# Mutating a minibinder against an HTH arsR-type domain-containing protein

The target is an HTH arsR-type domain-containing protein.

Target sequence: MKPRCCIDNKTLREVGRTAGLLKIIAEENRLKILCTLKVGERCACDIADDIGIPQNLASHHLKALKDERLIESRKEGVRVIYRINKKAVSKFNSLLNDFLQAYE

Starting minibinder sequence: GVEEEARRFERRLREFMEALREVRRALNRLMRDDPDESEEDDEELARWLLRAMSRGARALEELLEAARRWRAAQAQ

Predicted starting complex, target first:
Amino acid sequence: MKPRCCIDNKTLREVGRTAGLLKIIAEENRLKILCTLKVGERCACDIADDIGIPQNLASHHLKALKDERLIESRKEGVRVIYRINKKAVSKFNSLLNDFLQAYE
Amino acid sequence: GVEEEARRFERRLREFMEALREVRRALNRLMRDDPDESEEDDEELARWLLRAMSRGARALEELLEAARRWRAAQAQ
């Protein structure tokens, strides 16, 4: 019998936690938003134009990304400006790293 | 039986881990500061991220199904 990973409740919980984060960001428009914000800050209308979707749909995805702390916002006059939260993306990468090392 | 479902779960877990390694590589590229990057490079990165994340999401669905089958087999 070949050695395999330990199949237990801890493994299932860690898969579930990692899966939750992956499902939140694994959406086409959300990924396009992150790539657009890679090069700089943008308001919601510029983001919607850049990725080719209606502004209300872009606002929906921006709210989802902001709720997960993957992006941040600030007011600049009457506009809301969004930017990528590089610390949060780096933390997600660290979570992936920890999971992969635990089950190599 | 239970052993067959455990082996299936282990196989799906390995597949999920491989998909996550690609997701990690793509995210590392997203966070890299490269002043020579062009608009075409950003579009290529977005397509790679989408592919990697889509593969990861599919592998996750299969892993969760394998986990459910394994738990059901343990209960029977």

Every structure and every change in binding described here comes from computation, not from measurement.

## Round 1: R24K

Problem: Arg24, in the binder's first helix, hydrogen-bonds to target Asn97 and rests against Leu100. What happens when lysine takes its place?

Solution: Computed binding is essentially unchanged, so the start remains the working design. Lys24 leaves target Leu100 but keeps the bond to Asn97, suggesting that either residue can serve this polar partner.

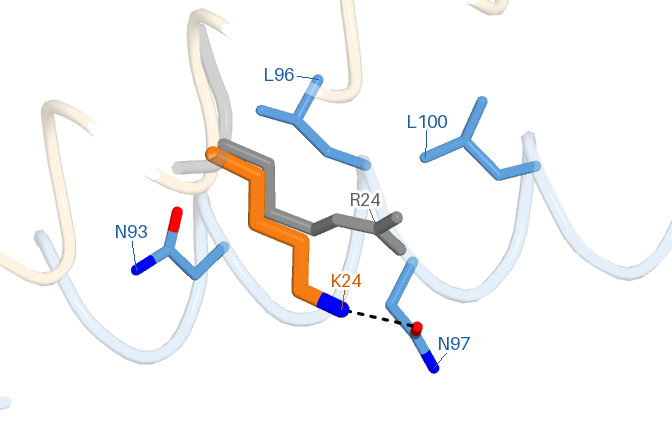
R24K, with the old side chain in gray, the new one in orange, and target Asn93, Leu96, Asn97 and Leu100 in blue. Throughout, dashed lines are the polar contacts of just the one model drawn; the description keeps to bonds found in a majority of the models.

## Round 2: L60A

Problem: Leu60, in the binder's second helix, lies against target Ala19. What does trimming it to alanine do?

Solution: The modelled interface improves greatly, and L60A enters the working design. Ala60 still touches target Ala19. Elsewhere, binder Phe16, Val23 and Leu50 reach target Val15, Leu22 and Ala26 respectively, while some other contacts lapse. Leucine probably crowds this spot, whereas a methyl group lets the helices settle together.

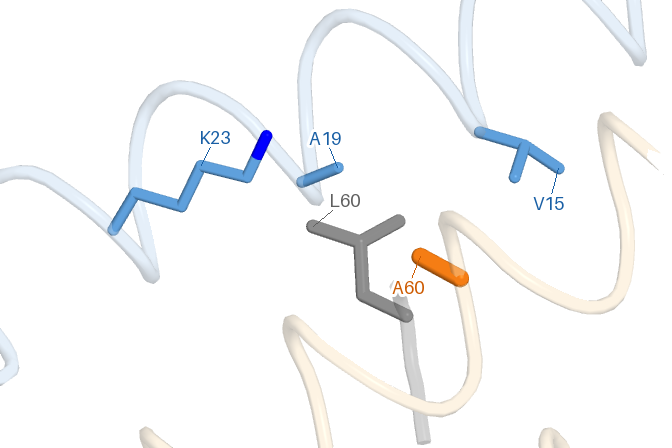
L60A beside target Val15, Ala19 and Lys23.

## Round 3: E61D

Problem: Binder Glu61, in the second helix, leans on target Lys23 and forms a salt bridge with it. How does the shorter aspartate compare?

Solution: It comes out ahead in the prediction and is carried forward. Asp61 keeps the salt bridge, and another appears between binder Glu43 and target Lys32. The shorter acid may hold its partner with less loss of flexibility.

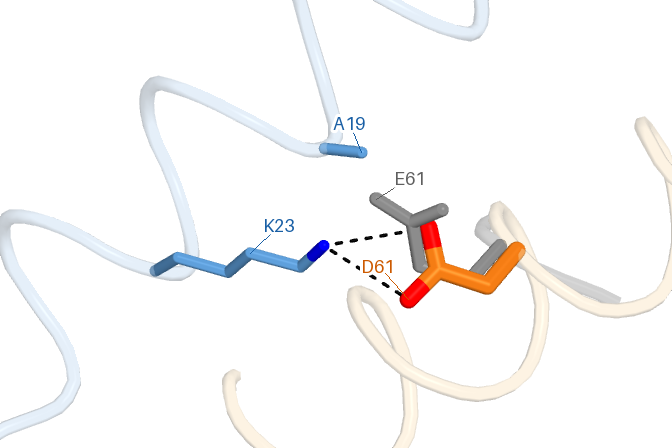
E61D with target Ala19 and Lys23.

## Round 4: R24Q

Problem: Binder Arg24 still bonds to target Asn97 and touches Leu100. What follows if neutral glutamine replaces it?

Solution: Predicted binding stays about level, and arginine is retained. Gln24 hydrogen-bonds to the backbone of target Asn93 and lies against Leu96 and Asn97. A positive charge seems unnecessary when another polar group can take over.

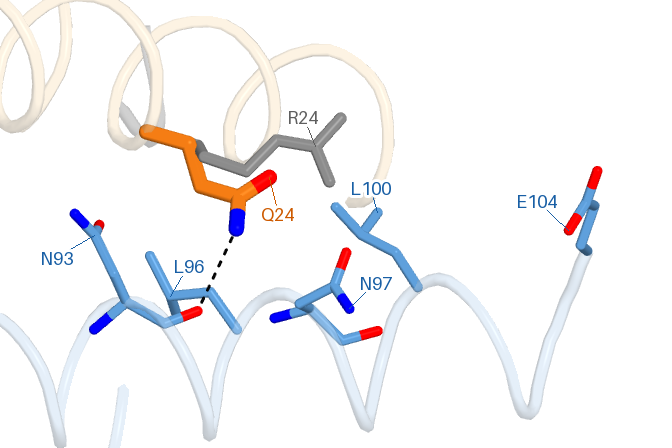
R24Q among target Asn93, Leu96, Asn97, Leu100 and Glu104.

## Round 5: D61Q

Problem: Binder Asp61 pairs with the charge of target Lys23. How does glutamine fare at this position?

Solution: The mutation is predicted to weaken binding, so Asp61 stays. Gln61 only grazes target Ala19, and the bridge to Lys23 disappears, as do those made by binder Asp42 and Glu43. Since glutamate and aspartate both form the Lys23 pair, the missing negative charge is the likely cause.

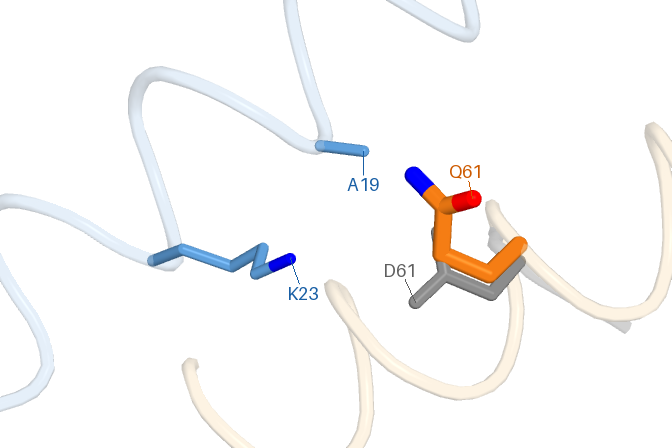
D61Q near target Ala19 and Lys23.

## Round 6: F16Y+M31L

Problem: In the binder's first helix, Phe16 touches target Val15 and Phe99, while Met31 touches target Lys86 and Val89. What comes of introducing tyrosine and leucine together?

Solution: Computed binding goes up, and both mutations join the working design. Tyr16 keeps the same partners, and Leu31 adds target Ser90. Leucine may fit its patch more snugly than flexible methionine while tyrosine preserves the aromatic packing, but neither can be credited separately.

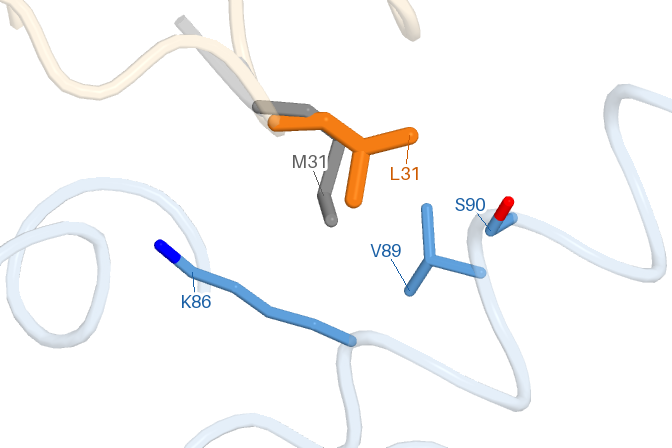
M31L against target Lys86, Val89 and Ser90.

## Round 7: R24S

Problem: Binder Arg24 now rests on target Asn93 and hydrogen-bonds to Asn97. What is the effect of a much smaller serine?

Solution: The prediction shows little difference, and the working design is unchanged. Ser24 hydrogen-bonds to both target asparagines, which may make up for the packing that arginine's long chain provides.

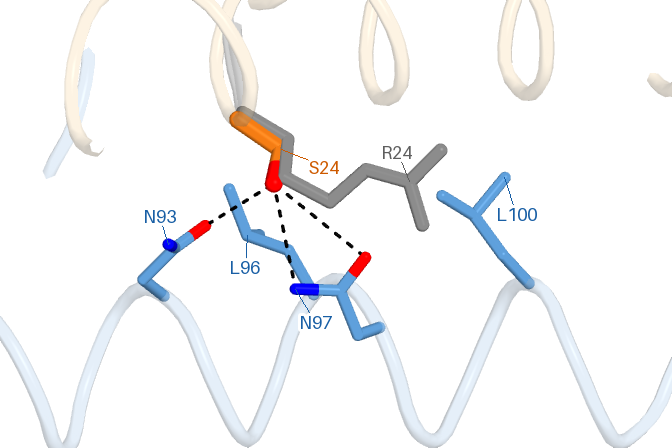
R24S facing target Asn93, Leu96, Asn97 and Leu100.

## Round 8: M17I

Problem: Met17, in the binder's first helix, contacts target Leu100, Tyr103 and Glu104. How does branched isoleucine perform here?

Solution: The modelled interface neither improves nor deteriorates appreciably, so methionine remains. Ile17 holds on to target Leu100 and Tyr103, while target Glu104 instead forms a salt bridge with binder Arg24. Either hydrophobic side chain apparently covers this patch adequately.

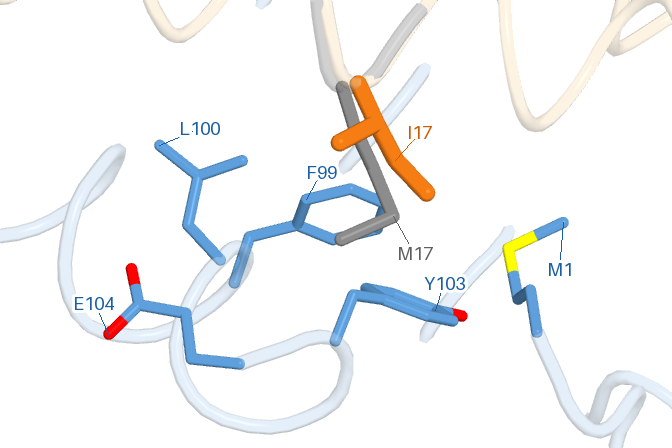
M17I with target Phe99, Leu100, Tyr103 and Glu104 among the residues drawn.

## Round 9: R24S+L63F

Problem: Binder Arg24 meets target Asn93 and Asn97, and Leu63 in the binder's second helix touches target Val15. What if they become serine and phenylalanine?

Solution: Computed binding holds roughly steady, and neither mutation is kept. Ser24 again bonds to both asparagines, while Phe63 reaches target Ile7 as well as Val15. As serine alone makes little difference, the ring's extra reach seems to add little too.

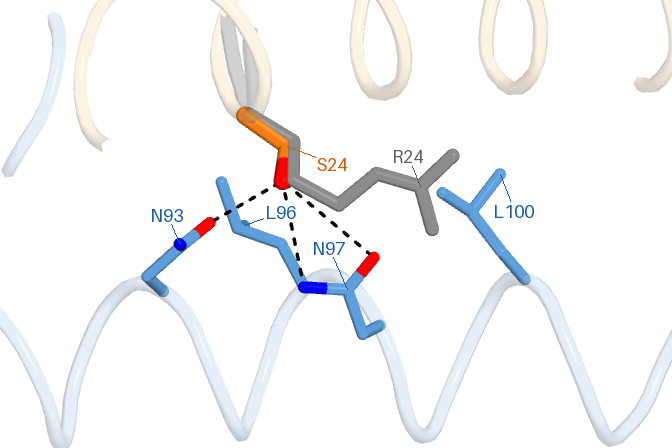
The R24S mutation of this pair, near target Asn93, Leu96, Asn97 and Leu100.

## Round 10: L31F+G56D

Problem: Binder Leu31 sits against target Lys86, Val89 and Ser90, and Gly56 in the binder's second helix just brushes target Leu22. How does the complex respond to phenylalanine and aspartate at these sites?

Solution: The pair is predicted to destabilize the complex severely and is set aside. Phe31 keeps target Val89 but trades Lys86 and Ser90 for Ile84, and Asp56 presses against target Leu22. Forcing a charge against a hydrophobic side chain is probably costly, though the bulkier ring may also contribute.

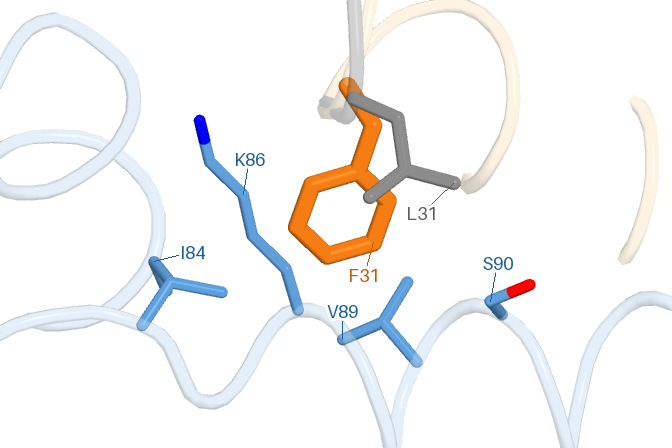
L31F amid target Ile84, Lys86, Val89 and Ser90.

## Round 11: L31R+L49F

Problem: Binder Leu31 contacts target Lys86, Val89 and Ser90, while Leu49 in the binder's second helix meets the target's own Leu31. What do arginine and phenylalanine do in their places?

Solution: This variant comes out far behind in the prediction, and both leucines stay. Arg31 retains only target Val89, and Phe49 still meets target Leu31. Binder Tyr16 gains hydrogen bonds, but binder Arg24, Leu27 and Asn28 all lose contacts with target Asn93. Either the new charge or the larger ring could be displacing that stretch of the first helix.

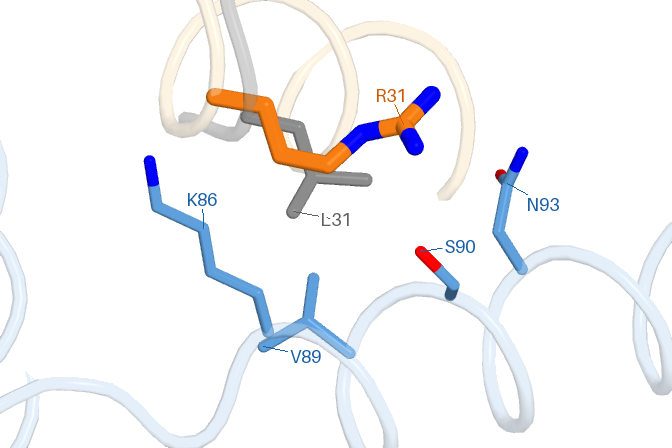
L31R alongside target Lys86, Val89, Ser90 and Asn93.

## Round 12: F9D+Y16F

Problem: In the binder's first helix, Phe9 rests on target Ile7, and Tyr16 on target Val15 and Phe99. What results from placing aspartate at 9 and returning 16 to phenylalanine?

Solution: Computed binding goes down, so the pair is not adopted. Asp9 touches target Cys5 instead of Ile7, while Phe16 keeps both partners and adds target Thr18. Losing the hydrophobic cover on Ile7 is a plausible cause, but it cannot be separated from removing the tyrosine hydroxyl.

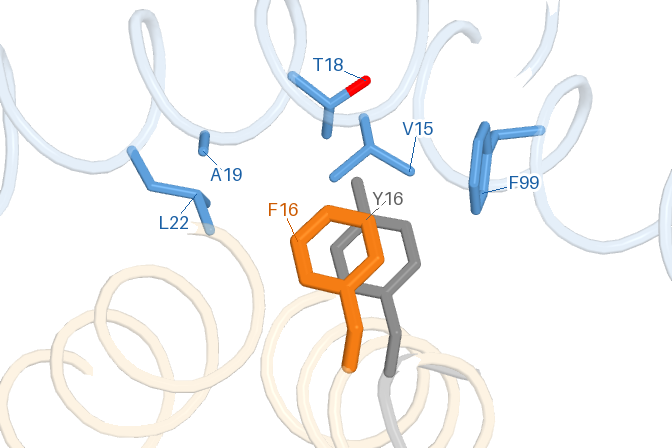
Y16F with target Val15, Thr18, Ala19, Leu22 and Phe99.

## Round 13: L20W

Problem: Leu20, in the binder's first helix, nestles among target Leu96, Phe99 and Leu100. How does tryptophan compare in this hydrophobic patch?

Solution: The modelled interface deteriorates sharply, and Leu20 is retained. Trp20 keeps target Leu96 but leaves Phe99 and Leu100 for Thr18, Leu22 and Phe92. The indole is probably too large for leucine's niche, and its new partners do not appear to repay the disturbed fit.

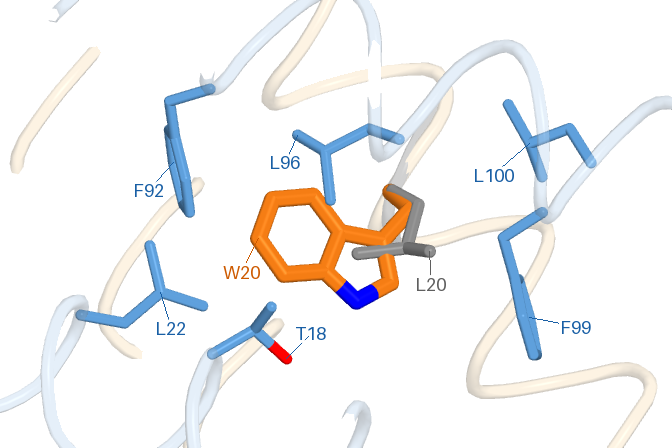
L20W surrounded by target Thr18, Leu22, Phe92, Leu96, Phe99 and Leu100.

## Round 14: Y16M

Problem: The ring of binder Tyr16 lies against target Val15 and Phe99. What happens with methionine there?

Solution: The swap is predicted to weaken binding and is not carried forward. Met16 touches the same residues, although binder Leu20 loses target Leu100. The contacts at position 16 do not explain the drop, but a flat, rigid ring may support the surrounding packing better than a flexible chain.

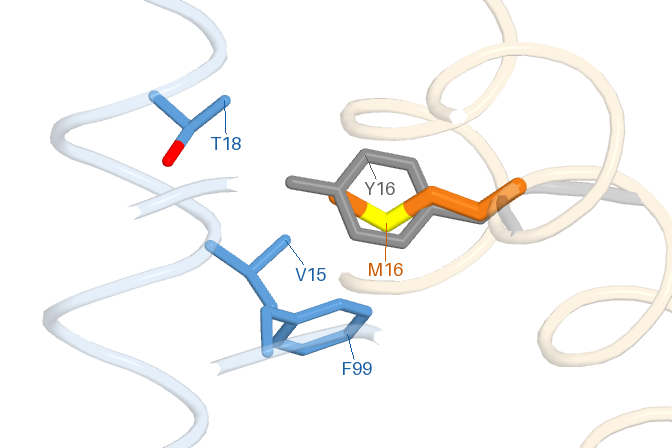
Y16M next to target Val15, Thr18 and Phe99.

## Round 15: D42Y

Problem: Asp42, in the binder's second helix, touches target Cys35 and forms a salt bridge with Lys38. What does tyrosine change?

Solution: The two designs finish about even in the prediction, so aspartate stays. Tyr42 lies against target Lys38 and Val39, and the backbones of binder Arg29 and Arg32 gain hydrogen bonds to that lysine. These interactions may offset the lost salt bridge.

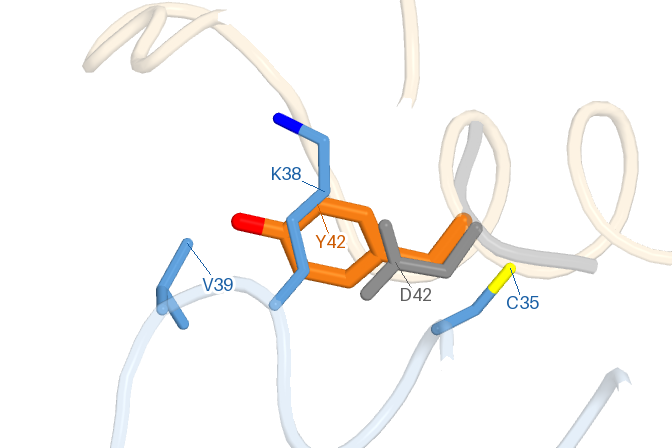
D42Y by target Cys35, Lys38 and Val39.

## Round 16: N28D

Problem: Asn28, in the binder's first helix, hydrogen-bonds to target Asn93. How does its charged counterpart, aspartate, fare?

Solution: Computed binding hardly moves, and the working design keeps asparagine. Asp28 also bonds to target Asn93, presumably because both side chains offer an accepting oxygen at a similar distance.

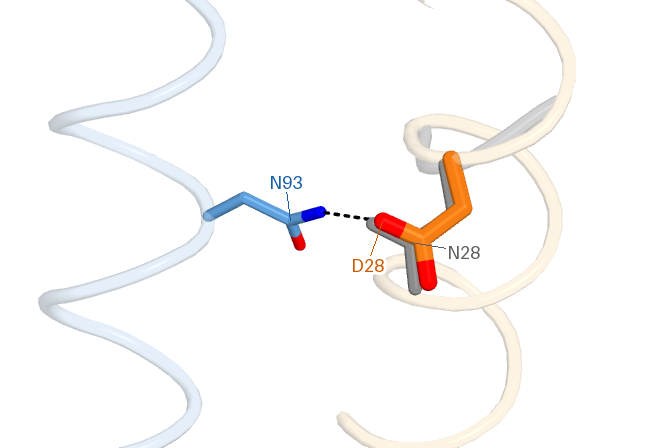
N28D opposite target Asn93.

## Round 17: Y16R

Problem: Binder Tyr16 has target Val15 and Phe99 as its partners. What is the effect of arginine at this site?

Solution: The mutation is predicted to destabilize the complex, so tyrosine remains. Arg16 finds no lasting contact with the target, and binder Phe9 and Leu20 lose target Ile7 and Leu96 respectively. A flexible, charged side chain is probably a poor match for the nonpolar surface that the ring covers.

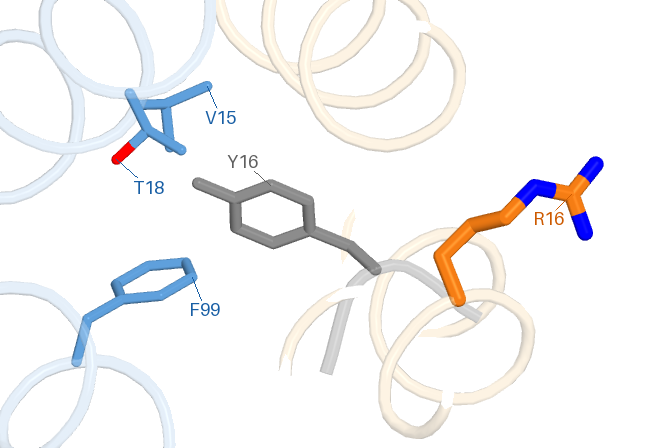
Y16R near target Val15, Thr18 and Phe99.

## The final design: F16Y+M31L+L60A+E61D

The best design overall is the working design from round 6, which comes out far ahead of the start in the prediction and has a confidently modelled interface.

Final sequence: GVEEEARRFERRLREYMEALREVRRALNRLLRDDPDESEEDDEELARWLLRAMSRGARAADELLEAARRWRAAQAQ

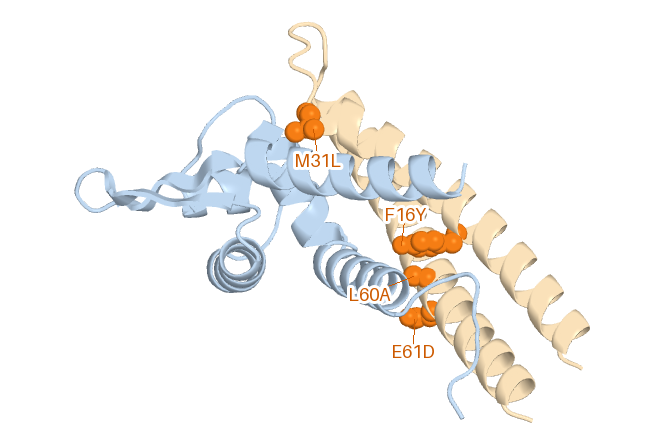
The whole final complex, with the target in pale blue, the binder in pale orange and the side chains that differ from the start as orange spheres.

## What does this target want from a binder?

The predictions favor closely fitted hydrophobic side chains along the binder's first helix. That means an aromatic ring at 16 against target Val15 and Phe99, and leucine at 20 among target Leu96, Phe99 and Leu100. Methionine or isoleucine serves at 17. Binder Phe9 and Leu31 also appear suitable, though the evidence for them comes only from paired mutations.

On the second helix, the predictions favor a small residue at 60, opposite target Ala19, and an acid at 61, preferably aspartate, to pair with target Lys23. Binder positions 24 and 28 tolerate the polar alternatives tried, all of which keep a hydrogen bond to target Asn93 or Asn97, and position 42 accepts aspartate or tyrosine.

The computed results argue against extra bulk at 20 or 60, removing the charge at 61, and giving up the ring at 16. New charges at 9, 31 or 56, near the target's hydrophobic side chains, are also suspect, although none is tested alone. Throughout, matching size and chemistry appears to matter more for predicted binding than reaching additional target residues.